Changing an antibody Fv against a Halioglobus DUF4398 domain-containing protein

Our target is a DUF4398 domain-containing protein from Halioglobus: MKTLLSIPLFIAATHVSAACYSERPSEAPVLADGSVASKAEMLKSQEAVNDYVAKIRTFLDCNKSRLDDLEHNFYVNEAYSVAGAYNAELQEYRTRDVVAGR

Our starting Fv, numbered sequentially along each chain, is: VH: QVQLVQSGAEVKKPGASVKVSCKASGYTFTDYDLHWVRQAPGQGLEWMGTIDPKNGGTNYAQKFQGRVSMTRDTSTSTVYMELSSLRYEDTAVYYCARLPSIFDPRPPDDEDSDKDYWGQGTLVTVSS VL: QSVLTQPASVSGSPGQSITISCTGTSSDVGEYQYVSWYQQHPGKAPKLMIYEVSKRASGVSSRFSGSKSGNTASLTISGLQAEDEADYYCFSGTLFGIYVFGGGTKLTVL

Modelled complex:
């Protein structure tokens, strides 16, 4: 009577990516004009850009296995374009005569 | 005045874990990300990750993914970096730092975009 | 993951100008748009010199300047002085919070 030794099956942990869903980002926010905007308007623009970039990041993270390079790069470009536009308005806000405490 | 004060030097054996603390003061703790950067003896700077103290969100360098954990305690304005499964090559000085955002949109009244703040560094030695 | 390549060492004589390069390669759009430069003297923490490619950090001498062309950022030190002898690191990241230091450049003043 042969005793079969049970060899423990070493199950490699399969990385189950939980499929997630996030809404496709649709519209870039409208930014305040740094040459004339109030501090409060600039703060609202900063918050809107941060929210938009976070939405893009969540969308890219959730969909990275489904996006081809073209779609992925489109949203990366969108995020940098919007953040860059805000940084340009912020630079105008900081260097204008009204902000410099004239 | 902004200060980052780190916990003291540590000696660990291979396979152990280390947890380094960094207490922030002189600014609104939740307004700025903190970076962890290490430097092995005679080597260059190595970025390990960031933590957003507002929500605890983290980003880690791929090299440390799975071995590093960054946490914060907003009630004490303290961040922690834990590195597990230590190896001899993990011997380094570990810095926490508040560095200017590279590209993140900043508040219009943020006057610290041109300033960096570093902790004093924590030497972690991994030896038998 | 991004890699920032710097020469291992550069040297110059007092009063000379020297340039340290930092070159990135990446398949991701938008990497290396903004580069910072850090100086480190032996035994000390790094110190920010240049941010946003070309802006000097608070208290940094006008002898330090930064520029960028394509994927290569450059730190230029004019009127080289003995205290400029240090290690220099470029630093960059993405809008999504991933960062990298260059390998570092040892500047020797002869």
């Amino acid at each position: 009577m042969k005793t079969l030794l049970s060899i423990p099956l070493f199950i490699a942990a399969t990385h189950v990516s939980a499929a997630c869903y996030s809404e496709r980002p649709s519209e870039a926010p409208v930014l305040a004009d740094g040459s004339v905007a109030s501090k409060a308007e600039m703060l609202k623009s900063q918050e809107a850009v941060n929210d938009y970039v976070a939405k893009i990041r969540t969308f890219l993270d959730c969909n990275k296995s489904r996006l081809d390079d073209l779609e992925h790069n489109f949203y990366v470009n969108e995020a940098y374009s919007v953040a860059g536009a805000y940084n340009a308005e912020l630079q105008e806000y900081r260097t204008r005569d009204v902000v410099a405490g004239r | 005045q902004v200060q980052l004060v780190q916990s003291g030097a540590e000696v660990k054996k291979p396979g152990a874990s280390v947890k380094v603390s960094c207490k922030a003061s002189g600014y609104t703790f939740t307004d700025y990300d903190l970076h962890w950067v290490r430097q092995a003896p005679g080597q260059g700077l190595e970025w390990m990750g960031t933590i957003d103290p507002k929500n605890g969100g983290t980003n880690y360098a791929q090299k440390f993914q799975g071995r590093v954990s960054m946490t914060r305690d907003t009630s004490t304005s303290t961040v922690y970096m834990e590195l597990s499964s230590l190896r001899y090559e993990d011997t380094a000085v570990y810095y926490c730092a508040r560095l200017p955002s590279i590209f993140d949109p900043r508040p219009p009244d943020d006057e610290d975009s041109d300033k960096d703040y570093w902790g004093q560094g924590t030497l972690v030695t991994v030896s038998s | 993951q991004s890699v920032l390549t710097q020469p291992a060492s550069v040297s110059g004589s007092p009063g000379q100008s020297i340039t340290i390069s930092c070159t990135g390669t990446s398949s991701d759009v938008g990497e290396y748009q903004y580069v910072s430069w850090y100086q480190q003297h032996p035994g000390k923490a790094p110190k920010l010199m240049i941010y946003e490619v070309s802006k000097r950090a608070s208290g940094v001498s006008s002898r330090f300047s930064g520029s960028k062309s394509g994927n290569t950022a450059s730190l230029t030190i004019s009127g080289l002085q003995a205290e400029d002898e240090a290690d220099y690191y470029c630093f960059s990241g993405t809008l999504f919070g991933i960062y990298v230091f260059g390998g570092g450049t040892k500047l020797t003043v002869l």

Every structure and binding outcome here is a computed prediction, and none has been measured.

We begin with heavy P105V + heavy P108L, which is predicted to leave binding about where the starting design has it. Heavy V105 still lies against target Y86 but gives up the proline's backbone hydrogen bond to Q46. Heavy L108 keeps target Y93 and trades M42 and L43 for K39. The starting design remains the current lead.

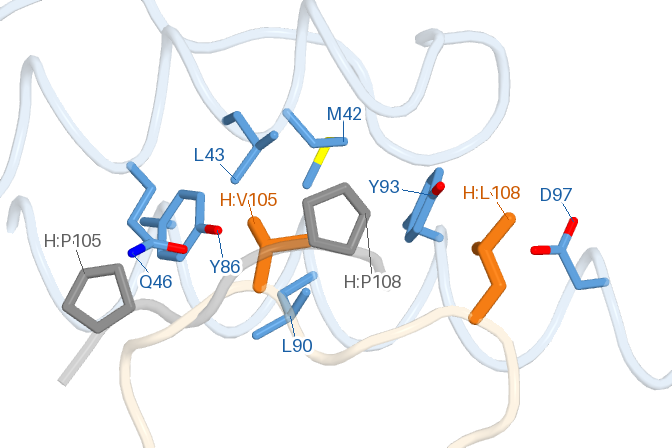
Heavy P105V + heavy P108L near target Q46, Y86 and Y93, with the old binder laid onto the new pose, old side chains gray, new ones orange and target residues blue. Only one of the repeated predictions is pictured each time, with dashes for its possible hydrogen bonds; the text follows the consensus of the predictions, so the two can differ.

Once light Y34L + light T94S is made, we expect about the same grip as the current lead's. Light 34 goes from grazing target N87 to resting on Y80, while light 94 stays marginal. Elsewhere, target R57 exchanges a hydrogen bond with heavy N59 for a salt bridge with heavy D104, so gains and losses may cancel.

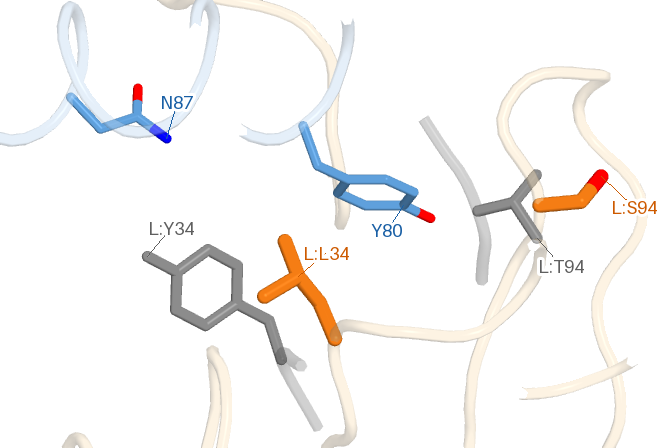
Light Y34L + light T94S beside target Y80 and N87.

Next to the current lead, the heavy P108L + heavy S113D mutant is predicted to bind about equally well. The leucine keeps the proline's partners and adds target K39, and the aspartate turns a faint contact with target R94 into a salt bridge. But heavy P105 and R106 lose their backbone hydrogen bonds to target Q46 and Y86, perhaps offsetting that. We keep neither change.

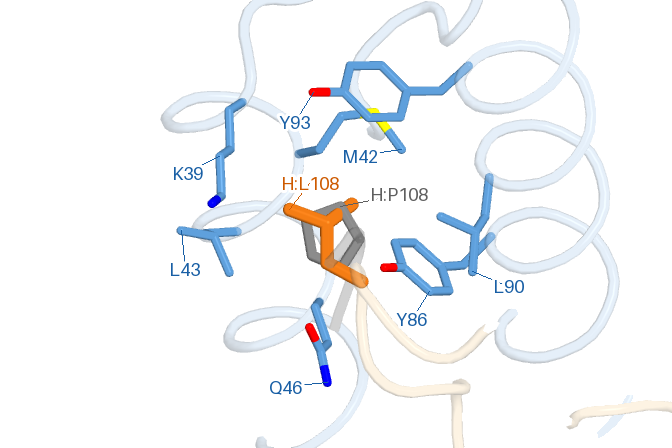
Heavy P108L among target K39, M42, L43 and Y93.

Relative to the current lead, heavy I102P + light Y32W makes a better predicted binder. Neither position has a steady target contact before or after, so direct contacts don't explain it. Nearby, heavy P105 settles against target Q46, and heavy R106 no longer sits close to the like charge of target R94. Proline restricts the backbone and may help shape CDR-H3, though we can't separate its effect from the tryptophan's. This mutant becomes the current lead.

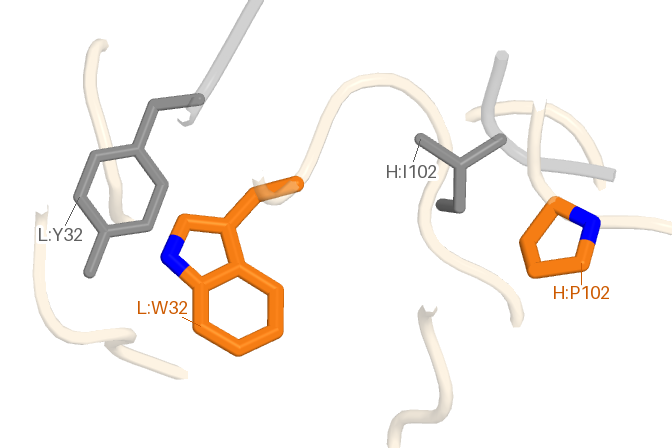
Heavy I102P + light Y32W, with no target residue close enough to draw.

The modeling suggests that heavy P107W + light F96D greatly loosens binding. In the current lead, the backbone of heavy P107 hydrogen-bonds to target R94, and light F96 nestles among target V53, I56, R57, L60, V76 and A79. The mutant cannot be placed reliably. A charge in that mostly hydrophobic patch could be costly, as could the bulk at heavy 107.

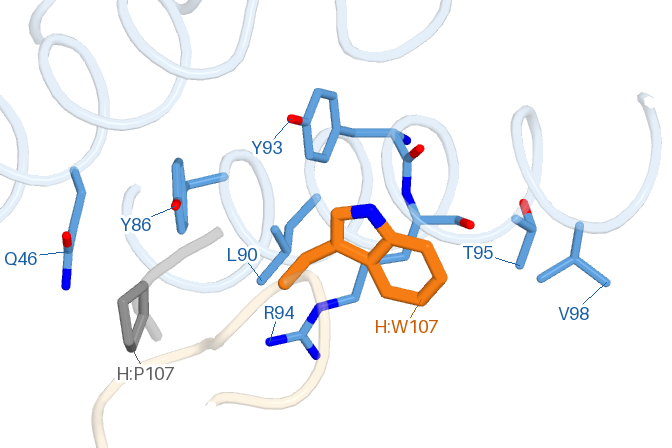
Heavy P107W laid onto the earlier pose, near target Y86, L90 and R94.

The predicted interaction suffers badly with heavy P107I + light L95A. Light L95 ordinarily fits against target V53, A79, Y80 and A83, and alanine removes most of that side chain. Isoleucine, meanwhile, replaces the proline ring beside target R94 with a branched group. With no trustworthy arrangement to inspect, we can suspect either change.

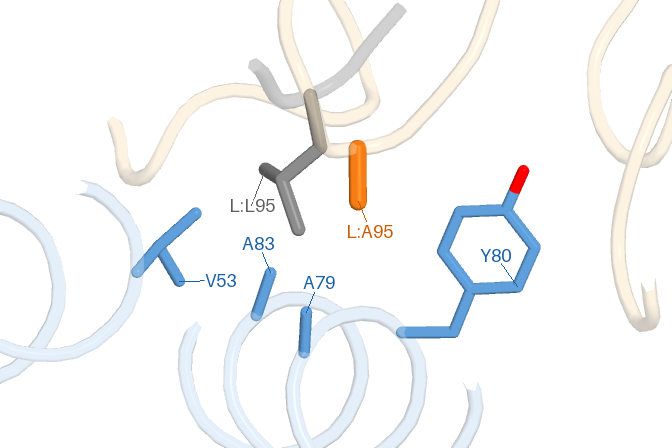
Light L95A with target V53, A79, Y80 and A83.

In our computational screen, heavy P107Y + heavy D110Q is predicted to weaken binding sharply. The tyrosine retains the backbone bond to target R94 and leans on L43 and Q46. The glutamine's backbone bonds to target R94, which the aspartate only brushed. Heavy P108 does lose target Y93, but the contacts hardly explain so large a drop. Altered loop shape or the lost negative charge may matter.

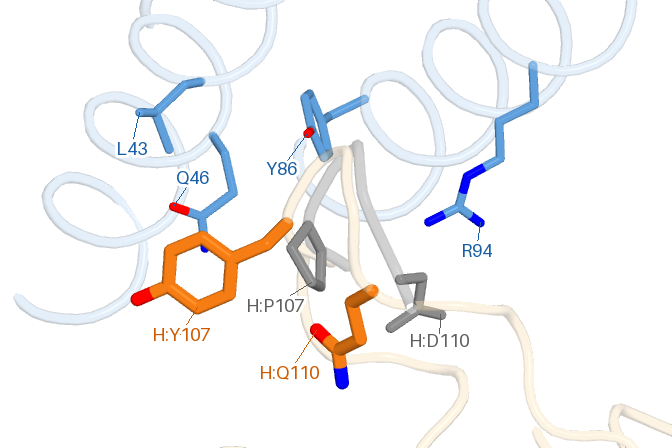
Heavy P107Y + heavy D110Q with target L43, Q46 and R94.

With light G30S + light L95E, the binder is expected to grip more loosely than the current lead. Light 30 skims target Y80 either way. Light E95, however, loses the leucine's hydrophobic contacts and its backbone bond to target Y80, and finds no steady replacement. Plausibly, a carboxylate prefers water to that nonpolar surface.

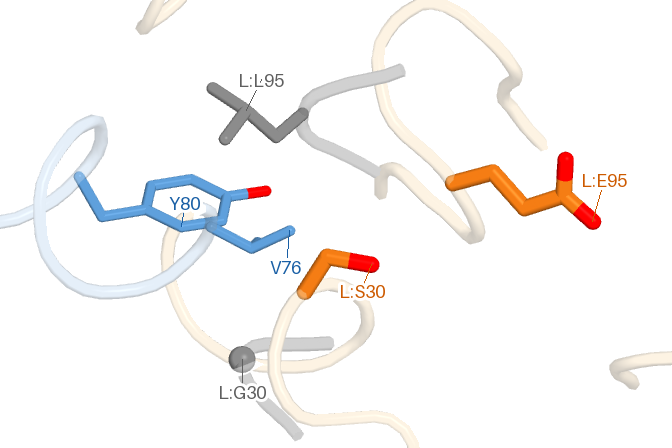
Light G30S + light L95E near target V76 and Y80, with the old binder laid onto the new pose.

The heavy R106K + heavy P107S mutant is modeled to bind about as well as the current lead, which we retain. The backbone bonds to target Y86 and R94 survive, and the lysine adds one to N87, although heavy P108 and D109 lose some packing. So proline is dispensable at heavy 107, at least when its replacement is small.

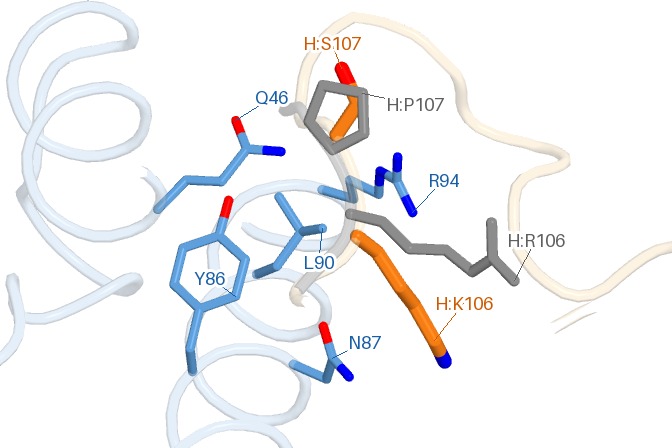
Heavy R106K + heavy P107S with target Y86, N87 and R94.

Relative to the current lead, heavy D110N + light L95T gives a far poorer predicted binder, with no dependable placement on the target. Asparagine removes a negative charge near target R94, and threonine offers a shorter, more polar group where leucine met target V53, A79, Y80 and A83. Either could contribute.

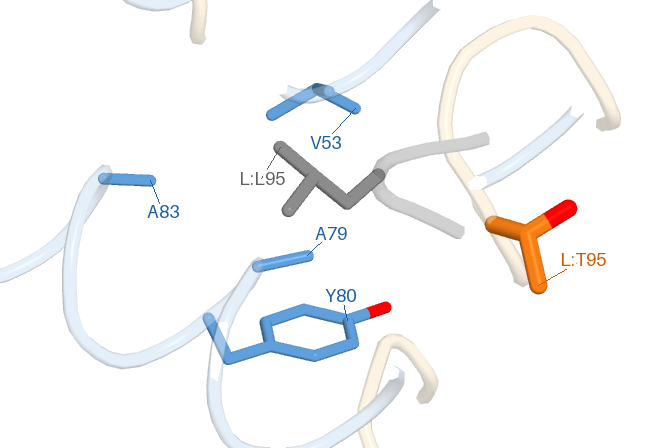
Light L95T laid onto the earlier pose, with target V53, A79, Y80 and A83.

The modeled complex suggests that heavy R106K + light F96L leaves binding essentially unchanged. Lysine preserves the backbone bond to target Y86. Leucine holds on to only target R57 out of the phenylalanine's broad patch, while light E31 gains a backbone bond to target Y80. The aromatic ring may be less important than it looks. The current lead stays.

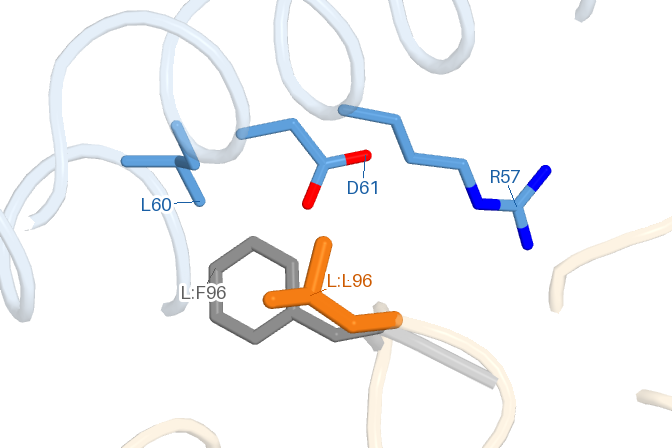
Light F96L near target R57, L60 and D61, with the old binder laid onto the new pose.

The computed interaction suffers with heavy D110S + light T94D. That happens even though the serine hydrogen-bonds to target R94 through both backbone and side chain, where the aspartate made only slight contact. Light 94 remains at the fringe of target Y80. The contacts don't account for the loss, though removing one charge or introducing the other might.

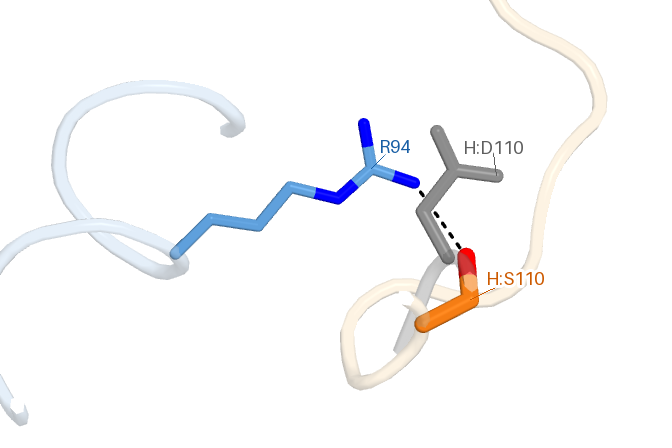
Heavy D110S beside target R94.

Our screen predicts that heavy R106W + light L95W weakens binding severely, and no convincing complex emerges. Heavy R106 had bonded to target Y86 through its backbone, and light L95 had fitted between target V53, A79, Y80 and A83. Tryptophan may be too large for either site, so hydrophobicity alone seems insufficient.

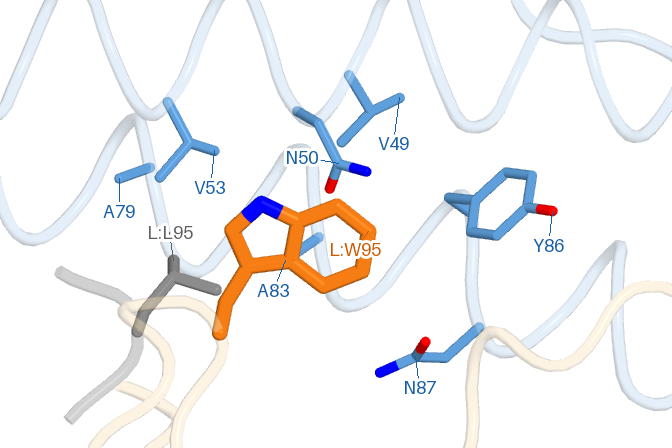
Light L95W among target V49, V53, A79 and A83.

Once heavy D104N + light L95A is made, the predicted grip is about as tight as the current lead's. Heavy 104 still just grazes target N87. The alanine abandons the leucine's patch and scarcely reaches target H72, but the binder shifts, bringing heavy P102 onto target Y80 and the heavy R106 backbone to target N87. That may compensate. We don't keep this mutant, but it casts more suspicion on heavy P107I, the alanine's earlier partner.

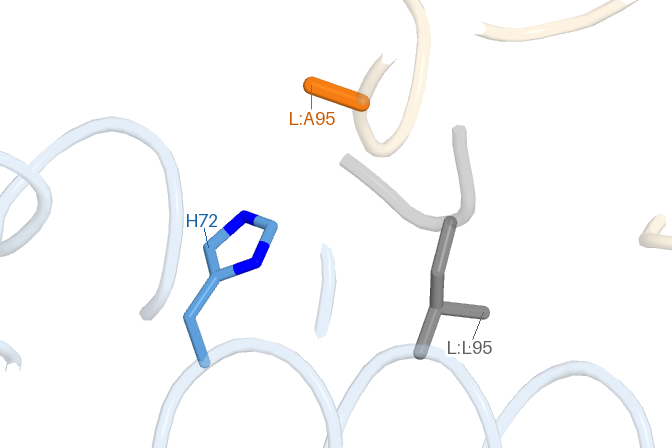
Light L95A near target H72, with the old binder laid onto the new pose.

Next to the current lead, heavy P105V + light F96W is predicted to bind worse. Valine reproduces the proline's contacts with target Q46, V49, N50 and Y86. Tryptophan keeps target L60 and hydrogen-bonds to D61, but leaves the rest of the phenylalanine's patch. That makes the larger ring the likelier cause, although it isn't tested alone.

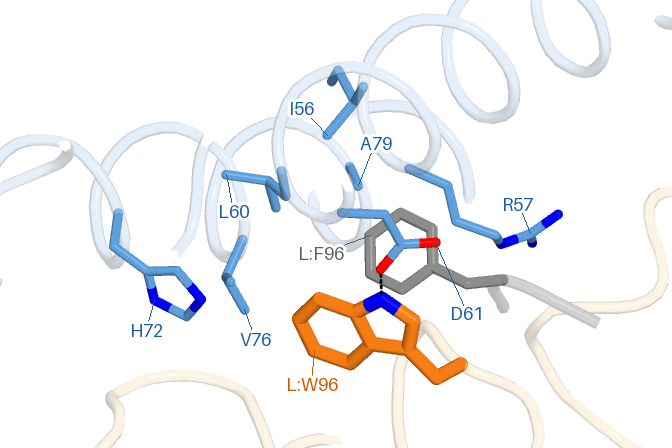
Light F96W with target I56, R57, L60 and D61.

Relative to the current lead, heavy P108W + light F96S makes a better binder in the prediction. Tryptophan keeps target M42, L43 and Y93, extends to K39 and L90, and adds a backbone bond to R94. Serine surrenders the phenylalanine's patch and merely brushes target D61. The binder shifts, with heavy P102 meeting target Y80 and heavy F103 meeting target V76, while backbone bonds rearrange along the loop. Broader CDR-H3 packing may outweigh the light chain's loss. We carry both changes forward as the current lead.

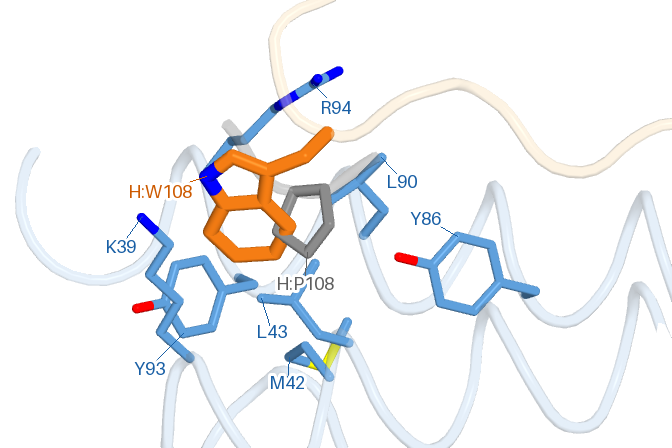
Heavy P108W among target K39, M42, L43, L90 and Y93.

The modeling suggests that heavy D104G + light Y34K loosens binding drastically. In our new lead, heavy D104 forms a salt bridge with target R57, and light Y34 hydrogen-bonds to target N77 and rests on Y80. The mutant has no reliable bound structure. Glycine may make the loop too flexible, and lysine may be a poor substitute for the tyrosine ring.

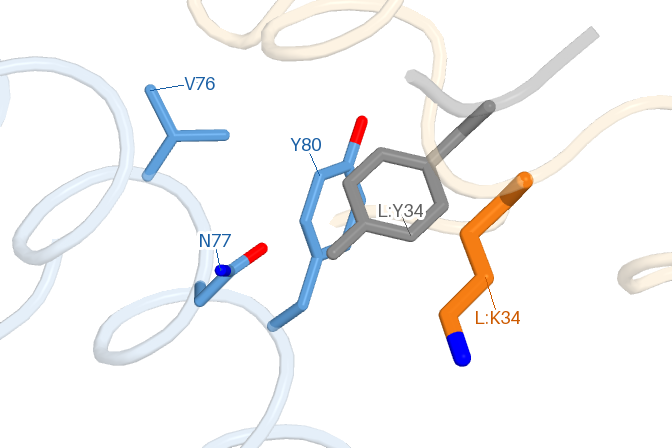
Light Y34K with target V76, N77 and Y80.

The predicted interaction benefits from heavy D104S + heavy W108I. Serine exchanges the salt bridge to target R57 for a backbone bond to N87, and isoleucine retains all the tryptophan's partners with less bulk. Heavy D109 gains a salt bridge to target K39, and target R94 now has heavy E111 against it and is clear of the like charge of heavy R106. Better charge pairing may help, though neither change can take sole credit. We keep both.

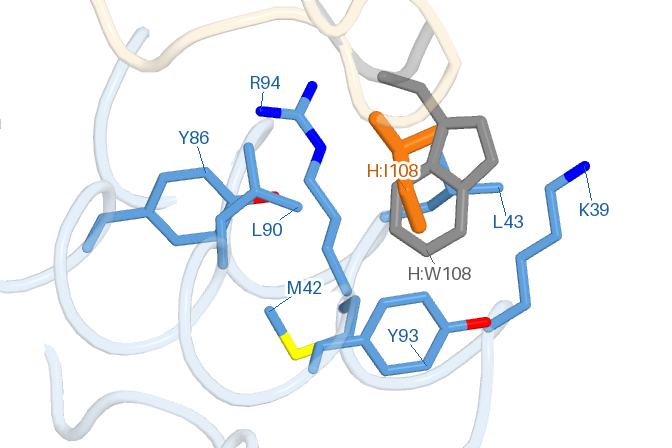
Heavy W108I among target K39, M42, L43, L90 and Y93.

That mutant is our best overall, predicted to bind far better than the start, with a confidently modeled interface. It carries heavy I102P + heavy D104S + heavy P108I + light Y32W + light F96S.

Its sequence is: VH: QVQLVQSGAEVKKPGASVKVSCKASGYTFTDYDLHWVRQAPGQGLEWMGTIDPKNGGTNYAQKFQGRVSMTRDTSTSTVYMELSSLRYEDTAVYYCARLPSPFSPRPIDDEDSDKDYWGQGTLVTVSS VL: QSVLTQPASVSGSPGQSITISCTGTSSDVGEWQYVSWYQQHPGKAPKLMIYEVSKRASGVSSRFSGSKSGNTASLTISGLQAEDEADYYCFSGTLSGIYVFGGGTKLTVL

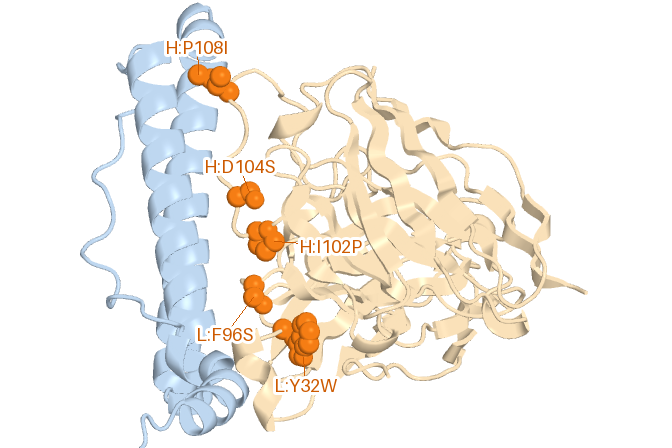
The final complex, with the target pale blue, the binder pale orange and side chains that differ from the start as orange spheres.

So what does this target want? The predictions favor a CDR-H3 that lays hydrophobic side chains along its helices: heavy P102 and F103 around target Y80, heavy P105 against target V49 and Y86, and heavy I108 among target M42, L43, L90 and Y93. Isoleucine and tryptophan at heavy 108 both appear in improved mutants, whereas those with leucine only hold level. Backbone bonds to target Q46, N87 and R94 secure the loop, and acidic heavy D109, D110 and E111 face target K39 and R94. On the light chain, Q33, Y34 and E52 supply hydrogen bonds around target N77 and Y80, and light L95 now lies on target I56, R57 and A79. Light 96 can be small, at least alongside a larger heavy 108.

The predictions also favor proline or serine at heavy 107, arginine or lysine at heavy 106, and keeping heavy D110 and light L95. They argue against bulk at heavy 107, against acids or tryptophan at light 95 and 96, and against combining glycine at heavy 104 with lysine at light 34. Because the changes come in pairs, each of these preferences remains an inference.